Minibinder substitutions against a PadR family protein

The target is Transcription regulator PadR N-terminal domain-containing protein.

Target sequence: MHSQMLKGVLEGCILYIISQEEVYGYELSTKLNKYGFTFVSEGSIYPLLLRMQKEKLIEGTLKASSLGPKRKYYHVTDKGLEQLEEFKKSWGMVSTTVNNLLQGE

Starting binder: SALEAYLDAAEANPGEFKDNYEDWVDQLAEQVNKEKAPGPELGRRIKAQIDRFFRFYDRIVDEYEDSDDEDEREYLRNMREAYRKARAIYAALQ

All structures are computed, and every change in binding reflects a model's rating of the predicted interface rather than a measurement.

Ala29Asn, in helix 2 of the binder, leaves predicted binding essentially unchanged. Neither side chain keeps contact with the target, and the starting design remains the current lead.

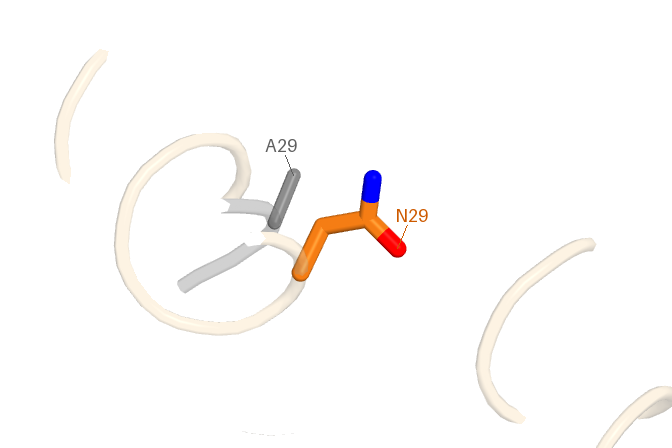
Ala29Asn, with the old side chain gray and the new one orange; target residues, blue in close-ups, are too distant to appear here. Throughout, dashed lines are the polar contacts of just the one model drawn; some don't hold up in repeat predictions, and the text doesn't count them.

Asp19Leu with Glu63Trp scores far below the current lead. Asp19, in the loop after helix 1, hydrogen-bonds to target Tyr46 and the backbone of Gly25 and Tyr26, while Glu63 in helix 3 bonds to target Ser41. Leucine's side chain cannot hydrogen-bond, but the mutant cannot be placed reliably on the target, and neither substitution can be blamed alone.

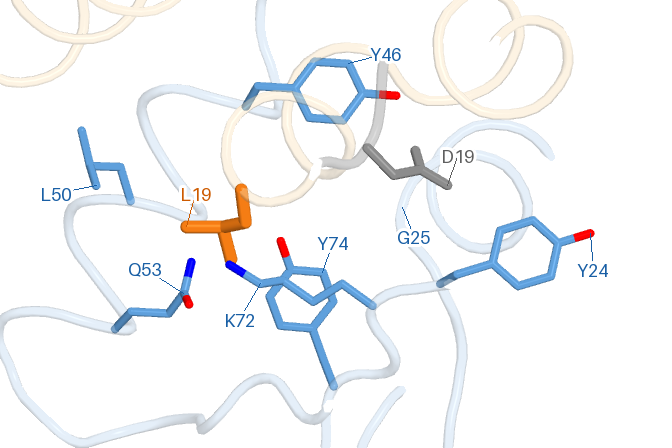
Asp19Leu laid onto the earlier pose, with target Tyr24, Gly25, Tyr46 and Lys72.

Ala9Met, in helix 1, is predicted to be tolerated. Alanine only grazes target Gly68 and Pro69; methionine rests against Gly68 without evident benefit and is not kept.

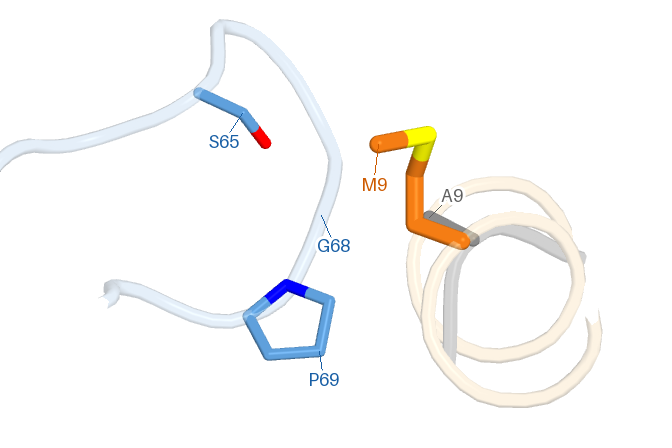
Ala9Met beside target Ser65, Gly68 and Pro69.

Gln27Glu with Phe56Tyr gives a predicted gain and becomes the current lead. In helix 2, Glu27 retains glutamine's packing against target Lys70 and its hydrogen bond to that residue's backbone, and the added negative charge may suit the lysine. In helix 3, the ring at position 56 trades target Glu42 and Tyr46 for Gly43. Binder Asp19 also gains a backbone-to-backbone hydrogen bond with target Lys72. Either substitution, or both, could be responsible.

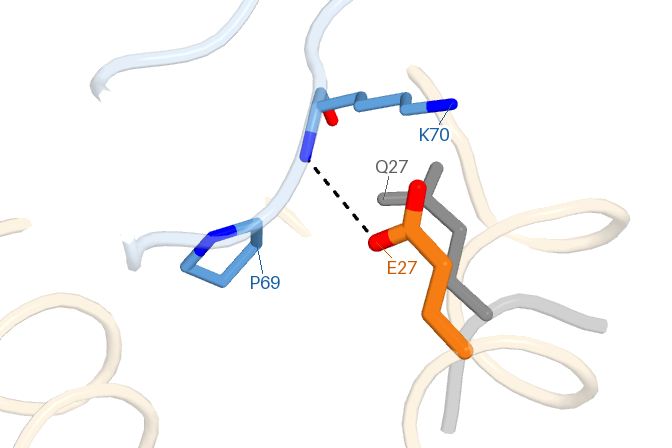
Gln27Glu beside target Pro69 and Lys70.

Ile60Val, in helix 3, scores about level with the current lead and is not adopted. The shorter side chain gives up a marginal contact with target Gly43, which apparently matters little.

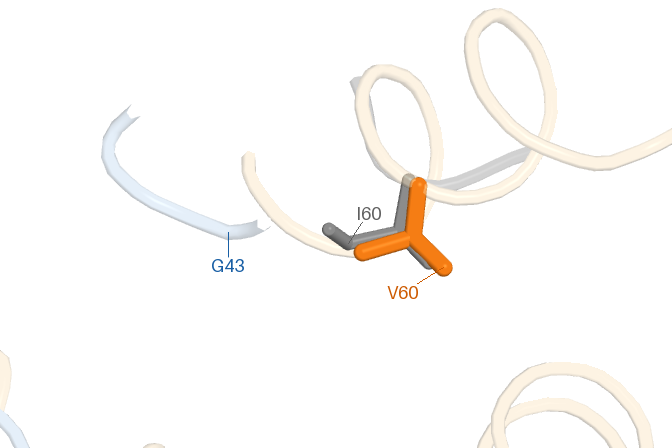
Ile60Val near target Gly43.

With the loop substitution Asn20Asp, predicted binding is about the same. Asparagine lies against target Lys70, whereas aspartate meets Arg71 and Lys72 and hydrogen-bonds to the Lys72 backbone. Nearby loop contacts also shift, and the exchange seems to balance out. Asn20 stays.

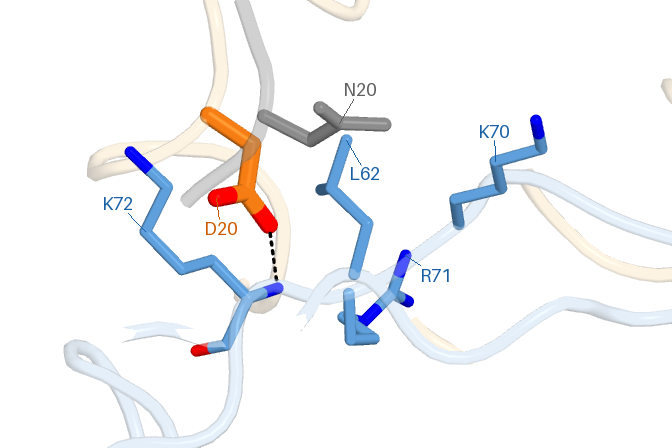
Asn20Asp with target Leu62, Lys70, Arg71 and Lys72.

The mutant carrying Tyr6Lys and Pro14Met is expected to be a weaker binder than the current lead. Tyr6 in helix 1 lies against target Gly68 and Pro69, and Pro14 in the loop brushes target Tyr26. Neither replacement holds a contact, and binder Ala5 and Ala10 lose their packing on target Leu67 and Pro69. Removal of the ring is a plausible cause, though this pair does not isolate it.

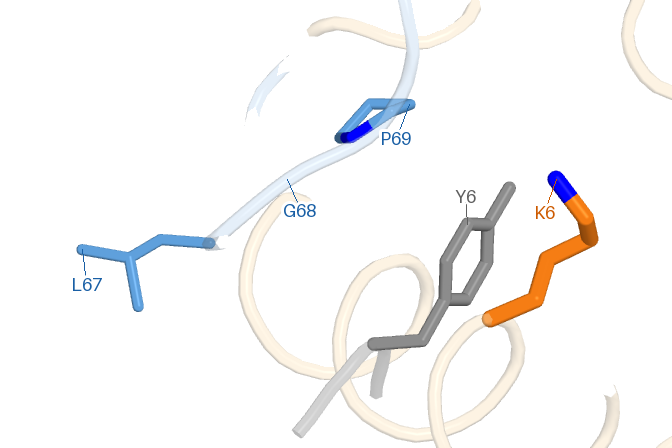
Tyr6Lys beside target Leu67, Gly68 and Pro69.

Asp71Gln with Tyr75Arg, both in helix 4, brings a large predicted loss. In the current lead, Asp71 contacts target Arg51 and forms a salt bridge with Lys54, while Tyr75 covers target Tyr46 and Pro47. The mutant has no dependable modelled pose. Removing an acid and a ring while adding positive charge probably suits this partly basic target helix poorly.

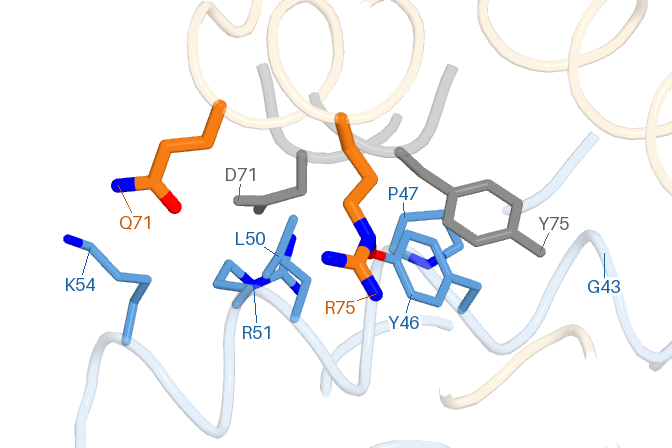
Asp71Gln and Tyr75Arg with target Tyr46, Pro47, Arg51 and Lys54.

Lys18Arg with Asp19Phe is predicted to be damaging. Arg18 preserves the binder loop's salt bridge to target Glu42. Phe19 packs broadly, including on target Tyr26, Ile45, Tyr46 and Leu49, but loses aspartate's hydrogen bonds to the target backbone at Gly25, Tyr26 and Lys72. Extra hydrophobic contact may not replace those bonds, although Arg18 could also contribute to the loss.

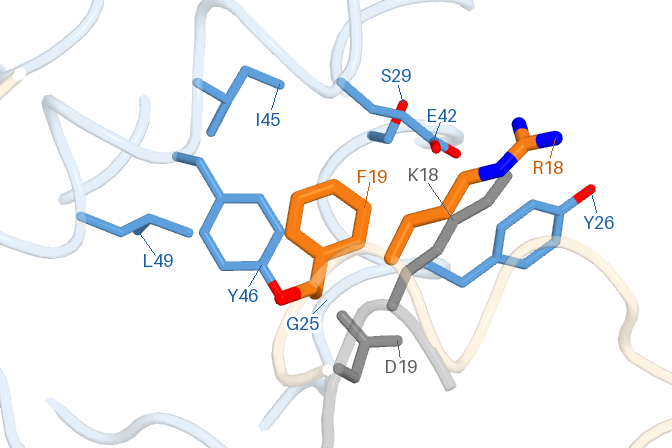
Lys18Arg and Asp19Phe with target Tyr26, Glu42, Ile45, Tyr46 and Leu49.

Asp19Ile alone scores below the current lead. Isoleucine makes no lasting target contact in place of aspartate's hydrogen-bond network. This single substitution shows that position 19 matters in its own right, probably because a carboxylate can accept hydrogen bonds from the target backbone and a hydrocarbon cannot.

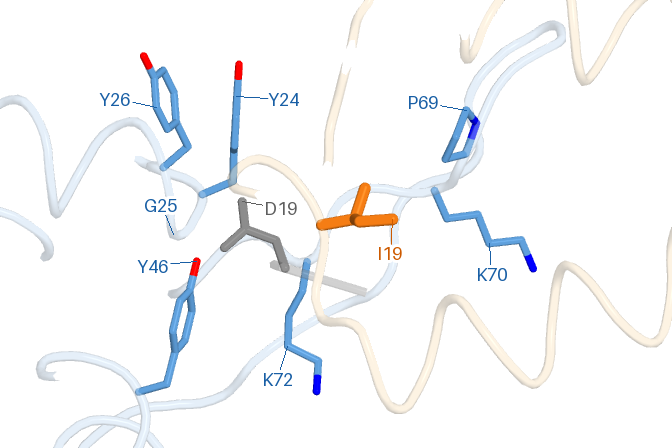
Asp19Ile with target Tyr24, Gly25, Tyr26, Tyr46 and Lys72.

Asp71Glu improves predicted binding and is carried into the current lead. Glutamate keeps the salt bridge to target Lys54, adds one to Arg51, and extends its packing to target Pro47 and Leu50. The extra methylene likely gives the same charge a better reach. Elsewhere, binder Glu70 now pairs with target Lys54, and binder Asp19 with target Arg71.

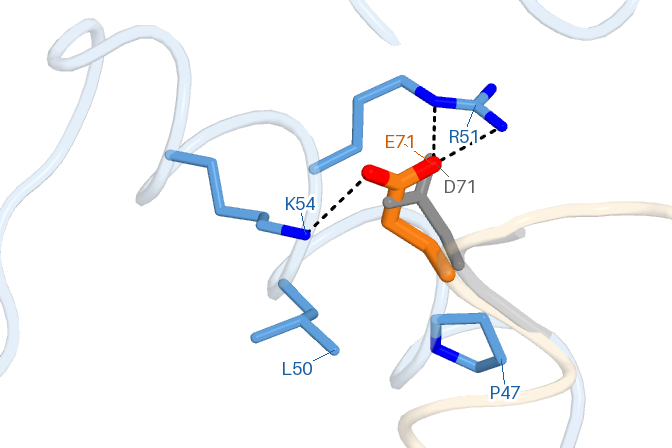
Asp71Glu with target Pro47, Leu50, Arg51 and Lys54.

Pro14Leu with Glu70Arg gives a predicted loss. Leu14 drops proline's faint contact with target Arg71. In helix 4, Arg70 places a positive charge beside target Lys54, where glutamate makes a salt bridge. Repulsion is the likelier explanation, but the charge reversal is not tested alone.

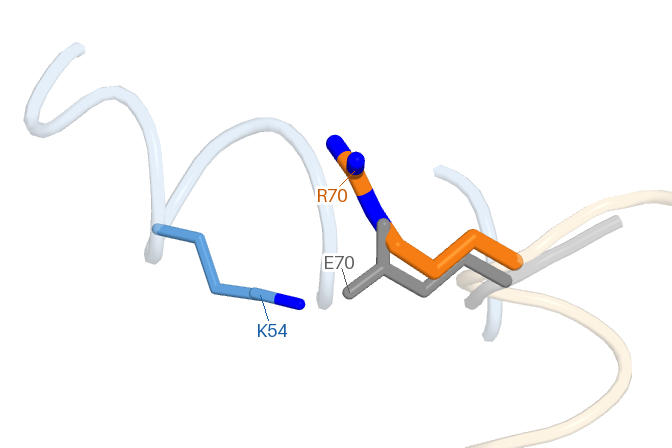
Glu70Arg beside target Lys54.

Pro14Gln is predicted to be tolerated, with no clear gain. Glutamine reaches target Tyr26, while binder Asn13 loses its hydrogen bonds to target Tyr24 and Arg71, and Asp19 its salt bridge. These shifts may cancel, and the current lead keeps proline.

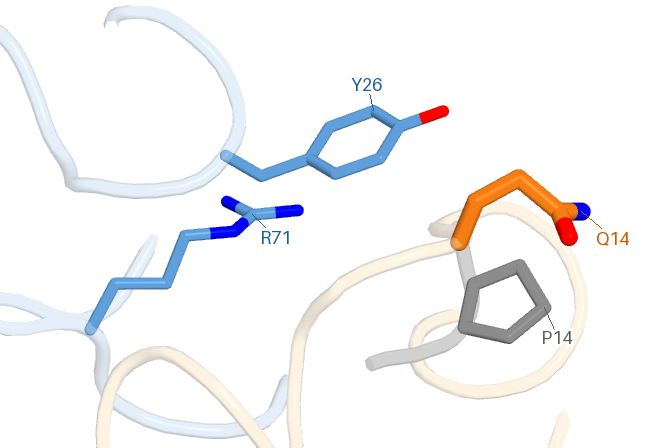
Pro14Gln with target Tyr26 and Arg71.

For Asp19Val with Asn20Asp, predicted binding is reduced. Val19 touches only target Pro69, with none of aspartate's polar contacts. Position 20 gives up packing on target Leu62 and Lys70 for glancing contacts. Since Asn20Asp alone is neutral in an earlier lead, valine is the more probable cause.

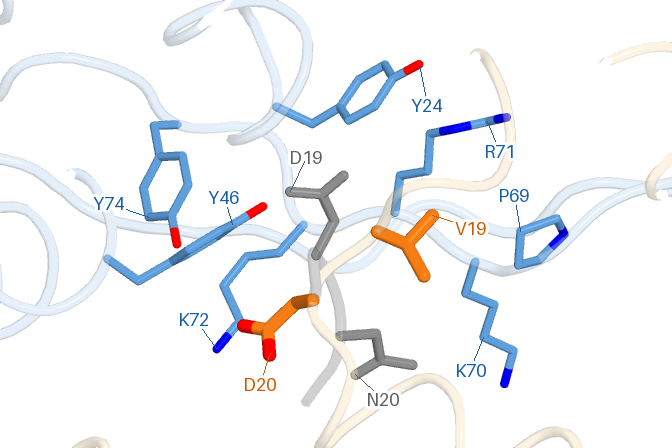
Asp19Val and Asn20Asp with target Tyr24, Tyr46, Pro69, Lys70 and Lys72.

The mutant with Asp19Glu and Tyr21Asn scores below the current lead. Glu19 still hydrogen-bonds to target Tyr46, but loses the bonds to the target backbone and approaches the like charge of target Glu42. Asn21, also in the loop, loses tyrosine's slight contact with target Leu50. Length as well as charge seems to matter at position 19, though Asn21 may share the blame.

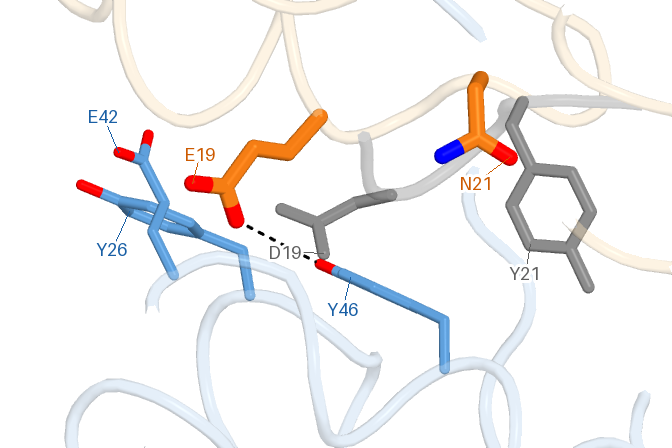
Asp19Glu and Tyr21Asn, with the old binder laid onto the new pose, near target Tyr26, Glu42 and Tyr46.

Glu16Ala, in the same loop, is predicted to be advantageous and joins the current lead. Both side chains rest on target Pro69. Binder Tyr21 gains packing on target Tyr46 and binder Asp69 a salt bridge to target Lys7, while binder Asn13 and Asn20 lose contacts. These exchanges do not clearly explain the gain.

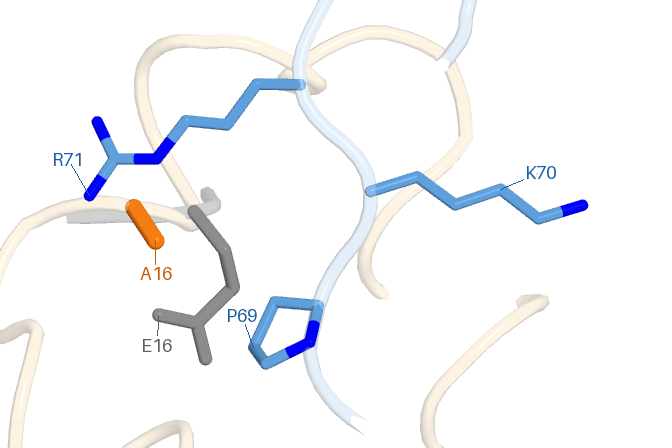
Glu16Ala with target Pro69, Lys70 and Arg71.

The Tyr6Ile mutant is expected to be a much weaker binder. Isoleucine loses tyrosine's contact with target Gly68 and Pro69, and binder Ala10 and Ala16 also come away from that proline. As lysine likewise makes no stable contact here, the broad, flat ring probably helps seat helix 1 against this target loop.

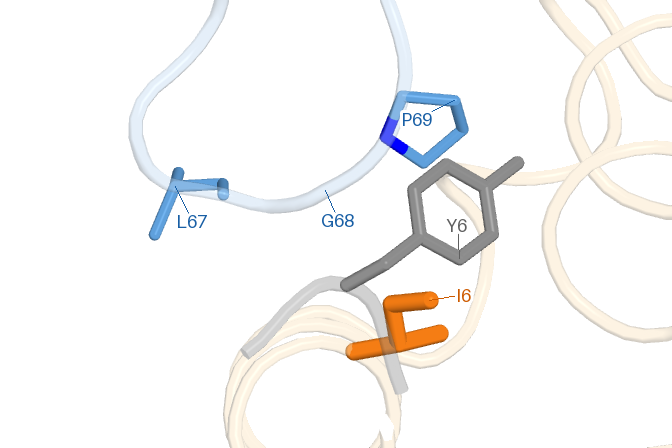
Tyr6Ile beside target Leu67, Gly68 and Pro69.

The best design overall carries Glu16Ala, Gln27Glu, Phe56Tyr and Asp71Glu. It scores far above the starting binder, and its interface is predicted with confidence.

Final binder: SALEAYLDAAEANPGAFKDNYEDWVDELAEQVNKEKAPGPELGRRIKAQIDRFFRYYDRIVDEYEDSDDEEEREYLRNMREAYRKARAIYAALQ

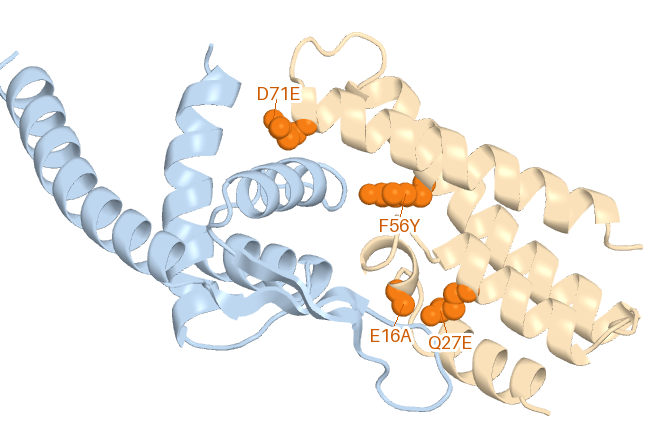
The final complex, with the target pale blue, the binder pale orange and the substituted side chains as orange spheres.

The predictions favor a binder with aspartate at position 19, hydrogen-bonded to target Tyr46 and the backbone of Gly25 and Tyr26, and with tyrosine at position 6 against target Gly68 and Pro69. Alanine is preferred to glutamate at binder position 16, and Glu27 and Tyr56 are supported as a pair. Facing target Lys7, Arg51 and Lys54, the favored binder surface is acidic: Asp69, Glu72, Glu74 and especially Glu71, which outperforms the shorter aspartate. In the modelled interface, binder Tyr64 and Tyr75 also cover target Pro47, and binder Lys18 and Arg59 pair with target Glu42, though none of these is tested alone.

The predictions argue against removing the ring at binder position 6. They also disfavor hydrophobic or longer side chains at 19 and positive charge at 70 or 75, although much of that evidence comes from paired substitutions. The single substitutions tried at binder positions 9, 14, 20, 29 and 60 make little predicted difference, even where they add a contact.